# Designing a minibinder against a ribosomal protein N-acetylase

Our target is an acetyltransferase from Pseudomonadota, a ribosomal protein N-acetylase.

Target sequence: MTITLRAVTHSNYEDVCDLEVLEEQKEFVADNTWSIVEASFNPHYQTRAIYNDDELVGFIMWVPETDTRVSIWRLMIHYTQQQKGYGKQAIMLAIEEIKQISTVSEIEVCYDTENVQISKFYQKLGFVEEGMDEDGDDMLAVLKV

Starting binder: RSSLELALFNYKVSDEEAKERIRALMREYLDVFFGEEVAGGATEASRRRREELVERIEELIEEYPN

Here is the predicted structure of the unmutated complex.
Amino acid sequence: MTITLRAVTHSNYEDVCDLEVLEEQKEFVADNTWSIVEASFNPHYQTRAIYNDDELVGFIMWVPETDTRVSIWRLMIHYTQQQKGYGKQAIMLAIEEIKQISTVSEIEVCYDTENVQISKFYQKLGFVEEGMDEDGDDMLAVLKV
Amino acid sequence: RSSLELALFNYKVSDEEAKERIRALMREYLDVFFGEEVAGGATEASRRRREELVERIEELIEEYPN
């Protein structure tokens, strides 16, 4: 079992679009089709398909907010593949890719505080909660790198 | 074009049937978009088709606001 991040391409985008979370999670997780369309208008957005060996299991997207800050906007694991540590490994791989950008000093995540599991996950990775977003809907957390 | 980008940023169409129609149009858009990847770039025809799909999505979003 080896988790890798791969490009979203002509050969896998349909499968990535078909990935689903549990119904109760849909309030916290954006539709992958939407995310990939959004990225098509913004060439600096980084999309990745998450694979366990050759099996597609999830999707992750990050975007440059400023020259020094990158925000991870999307992370999802297909509902049959959850709770196997794949999301944690994917975010750690994304952080390693983002760290290669010499000007970046901060990585940001944003999540609904009612999603207690994701909050604990980011805290264990060293993210420090900085407060709610402008609309008051989501918590912002930052990892210094 | 700018209308679509704003709507996608705040994907807030509340009508479930309209959401499904928009999602289907987005899938058609991606079929064209990734077809351009295989072709080594966009053509005039593929750009026009993507523009048509964007216009249809924008029309639906405007018809079914939050």

Every structure and outcome here is a model's prediction, and none is a laboratory measurement.

## 1. Binder positions 4, 11, 27 and 37

We begin with p.Leu4Met, p.Tyr11His, p.Arg27Ser and p.Glu37Ser. In helix 1, Leu4 rests on target Phe41 and Tyr11 on target Trp34. In helix 2, Arg27 forms a salt bridge with target Asp18, and Glu37 hydrogen-bonds to target His10's backbone.

The calculation sees little difference, so the starting binder remains the parent sequence. All four contacts fade, but the pose shifts, and new packing on target Thr33 and Phe41 may compensate.

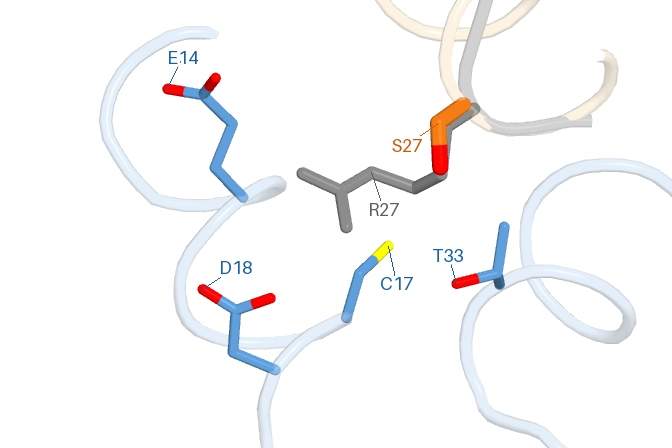
Swap p.Arg27Ser near target Cys17, Asp18 and Thr33, with the old side chain gray, the new one orange and target residues blue. Throughout, dashed lines are the polar contacts of just the one model drawn; the text follows the consensus of the predictions, so the two can differ.

## 2. Binder positions 11, 23 and 34

Next come p.Tyr11Asp, p.Arg23Leu and p.Phe34His. Tyr11 touches target Trp34. Arg23, in helix 2, pairs with target Asp31 and hydrogen-bonds to Thr33 and the Cys17 backbone. Phe34 lies against target Val8, Thr9, His10, Tyr13 and Ile36.

This candidate underperforms in silico. The pose moves, and although Leu23 packs on target Asp31, Thr33 and Trp34, Asp11 loses contact and His34 misses target Val8 and Ile36. Reduced hydrophobic packing may be the cost.

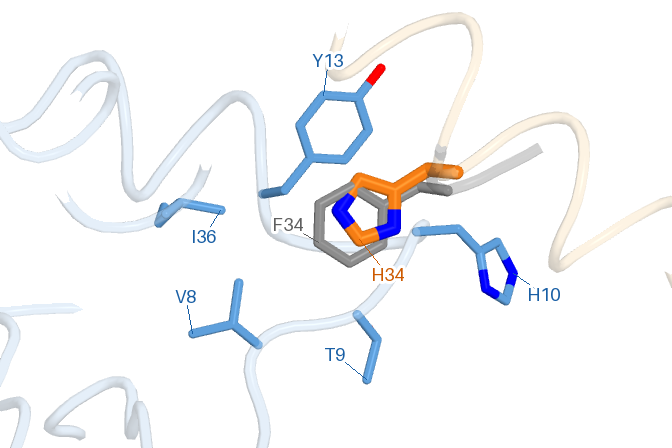
Swap p.Phe34His beside target Val8, His10, Tyr13 and Ile36.

## 3. Binder positions 9, 31 and 34

Consider p.Phe9Lys, p.Asp31Lys and p.Phe34Arg. Phe9 has no steady partner, and Phe34 covers the patch around target His10. Binder Asp31 hydrogen-bonds to target Tyr13 but sits near the like-charged Glu14.

The result is a computed tie. Lys9 stays free, Lys31 grazes target Tyr13, and Arg34 packs less broadly but hydrogen-bonds to target Val8's backbone. Relief of charge repulsion may offset the lost contacts.

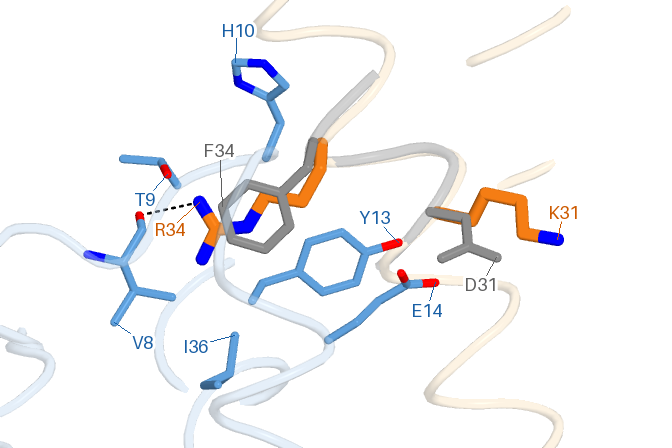
Swaps p.Phe34Arg and p.Asp31Lys near target Val8, His10, Tyr13 and Glu14.

## 4. Binder position 30

Now take p.Leu30Arg alone. Leu30, in helix 2, nestles against target Tyr13, Ile36 and Val37.

The calculation strongly disfavors it. Arg30 reaches target Tyr13, Cys17 and Thr33, the pose shifts, and binder Arg23 loses its salt bridge. A charged group probably suits this hydrophobic patch poorly.

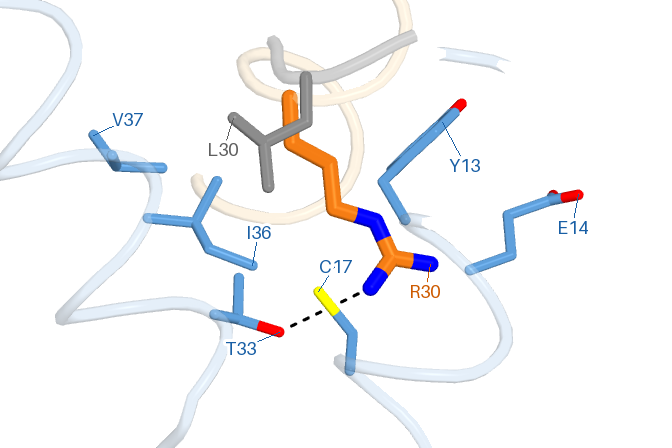
Swap p.Leu30Arg among target Tyr13, Cys17, Thr33, Ile36 and Val37.

## 5. Binder positions 9, 11, 23 and 29

Here we combine p.Phe9His, p.Tyr11Leu, p.Arg23Glu and p.Tyr29Trp. Phe9 is free, Tyr11 meets target Trp34, and Arg23 pairs with target Asp31. Tyr29 packs on target Val37, Ser40 and Phe41, hydrogen-bonding to Ser40.

The set is disfavored by the calculation. His9 finds target Trp73, and Leu11 and Trp29 keep their packing. However, the Ser40 hydrogen bond disappears and Glu23 faces the like-charged target Asp31, and either could hurt.

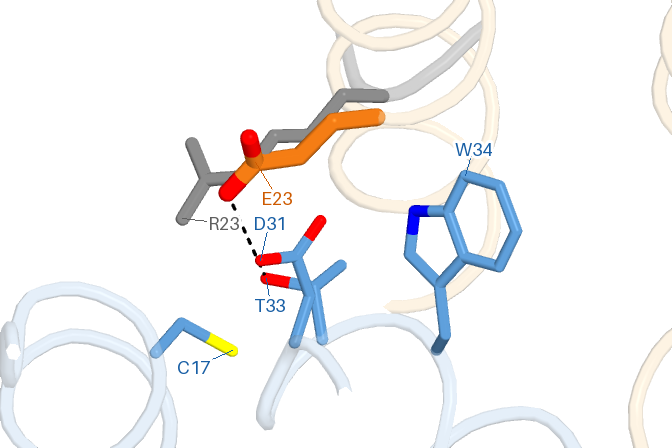
Swap p.Arg23Glu near target Cys17, Asp31 and Thr33.

## 6. Binder positions 27, 37 and 54

This candidate carries p.Arg27Lys, p.Glu37Phe and p.Val54Pro. Arg27 pairs with target Asp18, Glu37 bonds to target His10's backbone, and Val54, in helix 3, brushes target Phe41.

It underperforms badly in silico. Lys27 keeps the salt bridge and Pro54 the light touch, while Phe37 loses contact. So small a change explains little; proline may disturb helix 3.

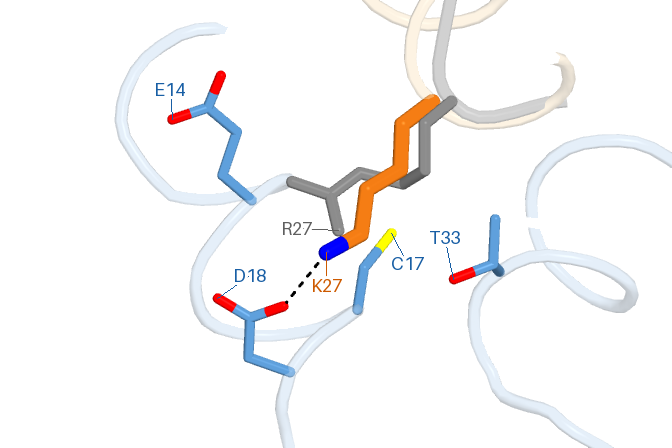
Swap p.Arg27Lys near target Glu14, Cys17 and Asp18.

## 7. Binder positions 11, 26, 30 and 34

We turn to p.Tyr11Val, p.Met26Ile, p.Leu30Ile and p.Phe34Tyr. Tyr11 touches target Trp34, and Met26 spans target Thr33, Trp34 and Val37. Leu30 and Phe34 share target Tyr13 and Ile36.

The calculation disfavors this heavily. The model cannot place the binder reliably, so we have no contacts to interpret and cannot single out a swap.

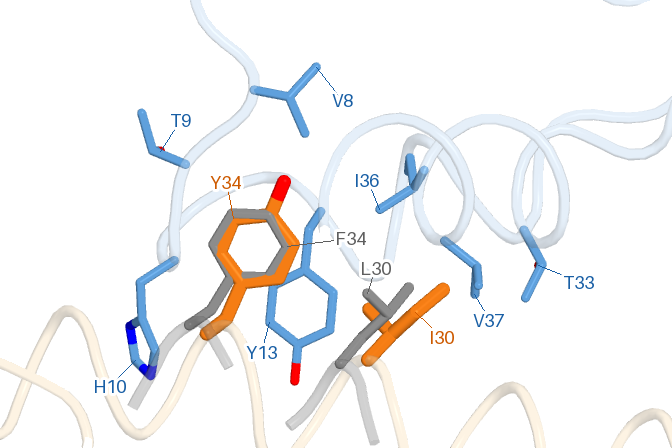
Swaps p.Phe34Tyr and p.Leu30Ile near target His10, Tyr13, Ile36 and Val37.

## 8. Binder positions 23, 31 and 38

Now we have p.Arg23Leu, p.Asp31Gly and p.Val38Asp. Arg23 makes polar contacts with target Cys17, Asp31 and Thr33. Binder Asp31 bonds to target Tyr13 near Glu14, and Val38 leans on target His10.

This candidate outperforms in silico and becomes the parent sequence. Leu23 packs on target Asp31, Thr33 and Trp34. Gly31 bonds to target Tyr13 through its backbone, with no charge to repel Glu14, and Asp38 adds a hydrogen bond to target His10. Any of these could help, though Leu23 did not rescue candidate 2.

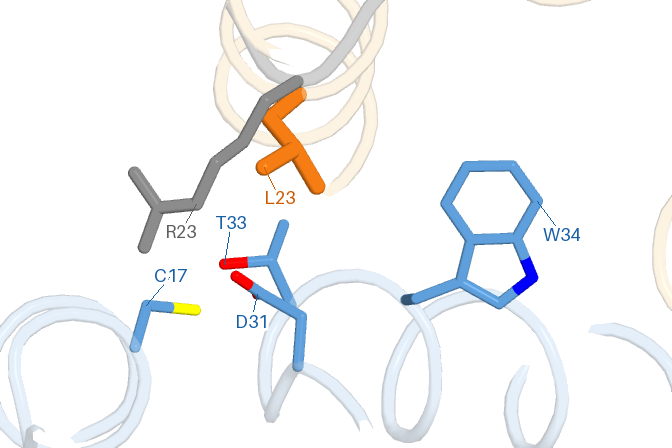
Swap p.Arg23Leu beside target Asp31, Thr33 and Trp34.

## 9. Binder positions 23, 33 and 38

The swaps are p.Leu23Lys, p.Phe33Trp and p.Asp38Glu. Leu23 touches target Asp31, Thr33 and Trp34, Phe33 rests on target Ser40, and Asp38 bonds to target His10.

In silico, it draws level with the parent sequence. Trp33 and Glu38 preserve the old contacts, while Lys23 exchanges packing on target Trp34 for a salt bridge with target Asp31, perhaps an even trade.

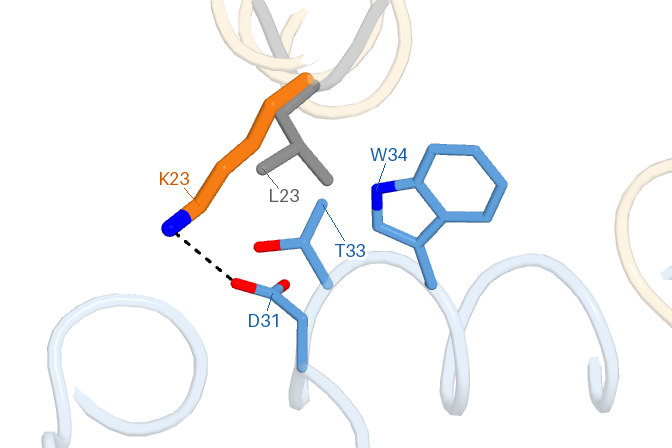
Swap p.Leu23Lys beside target Asp31, Thr33 and Trp34.

## 10. Binder positions 5, 9, 30 and 33

Take p.Glu5Arg, p.Phe9Leu, p.Leu30Arg and p.Phe33Arg. Glu5 contacts target Phe41 and Asn42, and Phe9 skims target Glu38 and Trp73. Leu30 occupies the hydrophobic patch, and Phe33 covers target Ser40.

This one underperforms by a wide computed margin. Arg5 keeps only target Asn42, Leu9 has no steady partner, and Arg33 bonds to target Ser40's backbone. Arg30 still packs on target Tyr13, Ile36 and Val37, but candidate 4 suggests its charge is unwelcome there.

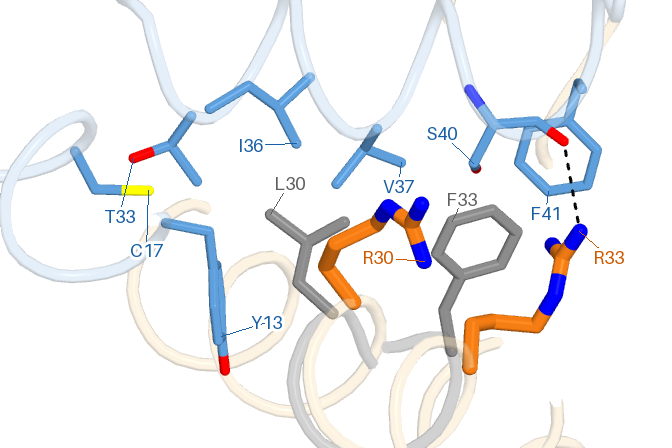
Swaps p.Leu30Arg and p.Phe33Arg near target Tyr13, Ile36, Val37 and Ser40.

## 11. Binder position 22

What about p.Ile22Glu alone? Ile22, in helix 2, packs against target Trp34.

It is sharply disfavored by the calculation. Glu22 makes no lasting contact, the pose shifts, and binder Leu4 and Leu8 lose target Phe41 and Trp34, respectively. A carboxylate likely disrupts the hydrophobic cluster around that tryptophan.

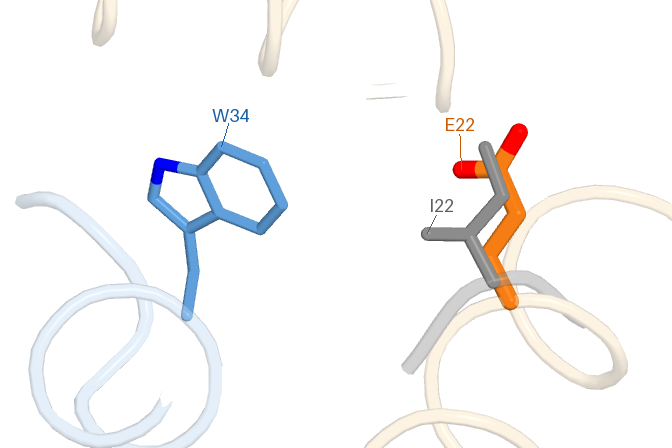
Swap p.Ile22Glu near target Trp34.

## 12. Binder positions 7, 10, 11 and 30

Next are p.Ala7Met, p.Asn10Trp, p.Tyr11Glu and p.Leu30Ile. In helix 1, Ala7 and Asn10 lack steady partners, and Tyr11 now only grazes target Trp34. Leu30 meets target Tyr13, Ile36 and Val37.

The calculation favors this candidate, our new parent sequence. Met7 reaches target Trp34 and Phe41, Trp10 packs on target Asp31 and Trp34, and Ile30 adds target Thr33, while Glu11 has no steady contact. Broader nonpolar coverage plausibly helps, though the swaps arrive together.

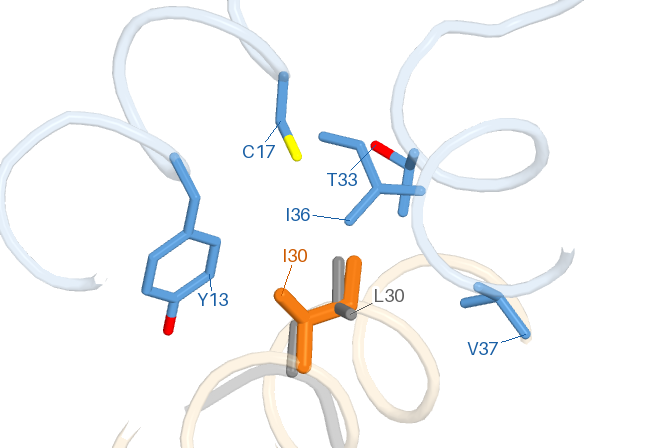
Swap p.Leu30Ile among target Tyr13, Thr33, Ile36 and Val37.

## 13. Binder positions 23, 33, 35 and 38

Here come p.Leu23Phe, p.Phe33Trp, p.Gly35Arg and p.Asp38Phe. Leu23 now touches target Thr33, and Phe33 target Ser40. Gly35 brushes target His10, to which Asp38 hydrogen-bonds.

The parent sequence outperforms this candidate in silico. Phe23 gains target Asp31 as binder Trp10 loses it, Trp33 keeps its contact, and Arg35 has none. Phe38 packs on target His10 without a hydrogen bond, a possible cause.

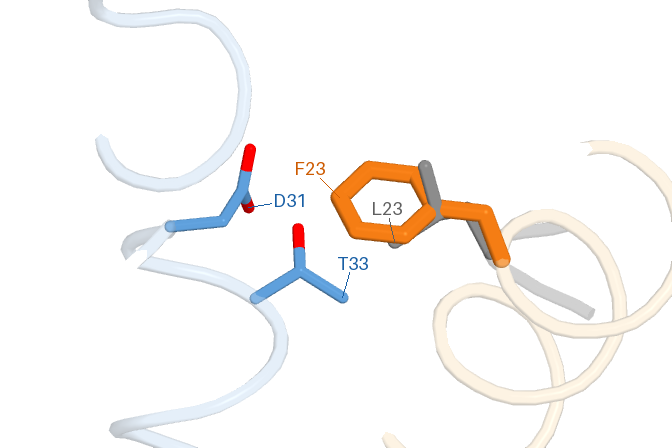
Swap p.Leu23Phe beside target Asp31 and Thr33.

## 14. Binder position 8

Consider p.Leu8Ala. Leu8, in helix 1, packs on target Trp34.

The swap is favored by the calculation and joins the parent sequence. Ala8 touches the same tryptophan, so the contacts offer no explanation. Perhaps a smaller side chain eases crowding.

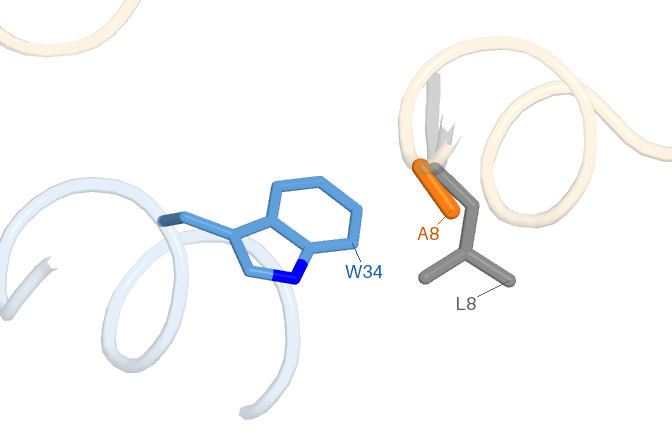
Swap p.Leu8Ala beside target Trp34.

## 15. Binder position 9

Its neighbor gives us p.Phe9Gly. Phe9 has no steady contact with the target.

The calculation is indifferent, and we keep Phe9. Gly9 makes no contact either, suggesting that this position contributes little to the interface.

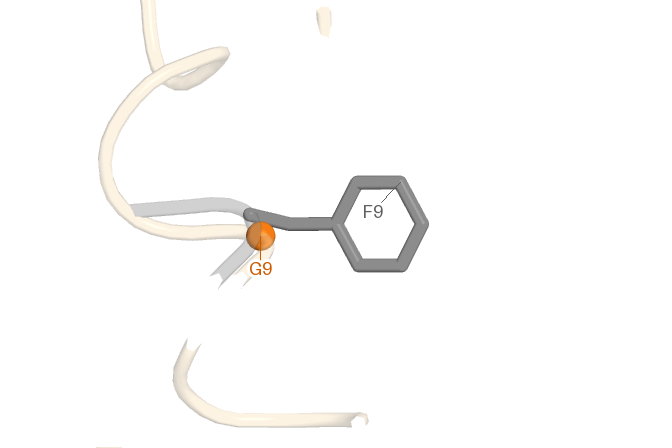
Swap p.Phe9Gly, with no target residue close enough to draw.

## 16. Binder positions 20, 23, 56 and 60

We combine p.Glu20Arg, p.Leu23Arg, p.Arg56Gln and p.Leu60Val. Only Leu23 has a steady partner, target Thr33; positions 56 and 60 lie in helix 3.

In silico, the candidate underperforms severely. Arg23 regains target Asp31 and the Cys17 backbone, and the other three remain unengaged. Meanwhile, binder Leu4 and Ala8 lose target Trp34, so a loosened helix 1 may outweigh the restored salt bridge.

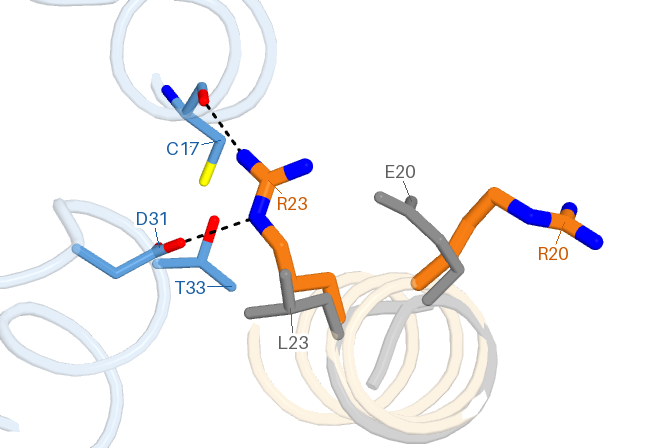
Swaps p.Leu23Arg and p.Glu20Arg, with target Cys17, Asp31 and Thr33.

## 17. Binder position 30

Now take p.Ile30Leu, which restores the starting residue. Ile30 packs on target Tyr13, Thr33, Ile36 and Val37.

The calculation disfavors the reversal. Leu30 keeps the other partners but loses target Thr33, so isoleucine's branching seems to fit better in this background.

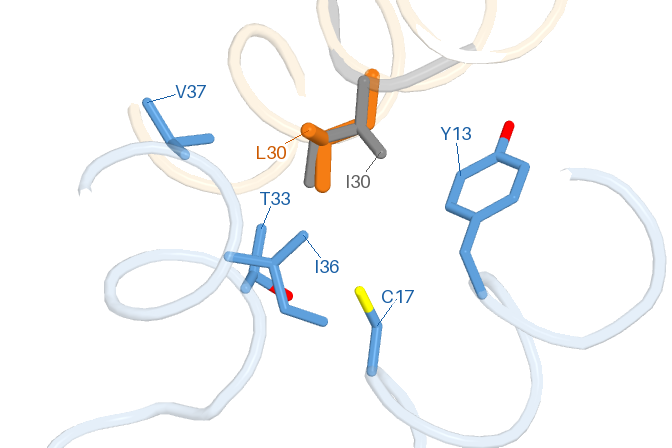
Swap p.Ile30Leu among target Tyr13, Thr33, Ile36 and Val37.

## What this target wants

Candidate 14 is the best overall, carrying its own swap and those of candidates 8 and 12. It far outperforms the starting binder in silico, with a confidently predicted interface.

Final binder: RSSLELMAFWEKVSDEEAKERILALMREYIGVFFGEEDAGGATEASRRRREELVERIEELIEEYPN

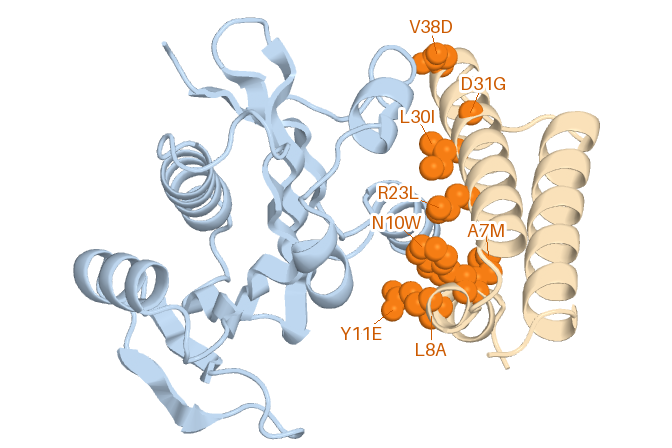
The final complex, with the target pale blue, the binder pale orange and side chains that differ from the start as orange spheres.

The predictions favor nonpolar cover for target Trp34 and Phe41, supplied by binder Leu4, Met7, Trp10 and a small Ala8. In helix 2, Met26, Tyr29, Ile30, Phe33 and Phe34 carry the packing across target Tyr13, Ile36, Val37 and Ser40, and Leu23 touches target Thr33. At position 30, isoleucine is preferred to leucine.

Polar contacts complete the modelled interface: binder Arg27 with target Asp18, Tyr29 with target Ser40, the Gly31 backbone with target Tyr13, and Asp38 with target His10. None is tested alone.

The clearest things to avoid, by these predictions, are arginine at binder position 30 and glutamate at 22, both charges placed in hydrophobic surroundings. Combined swaps also hint against an acid facing target Asp31 and proline in helix 3.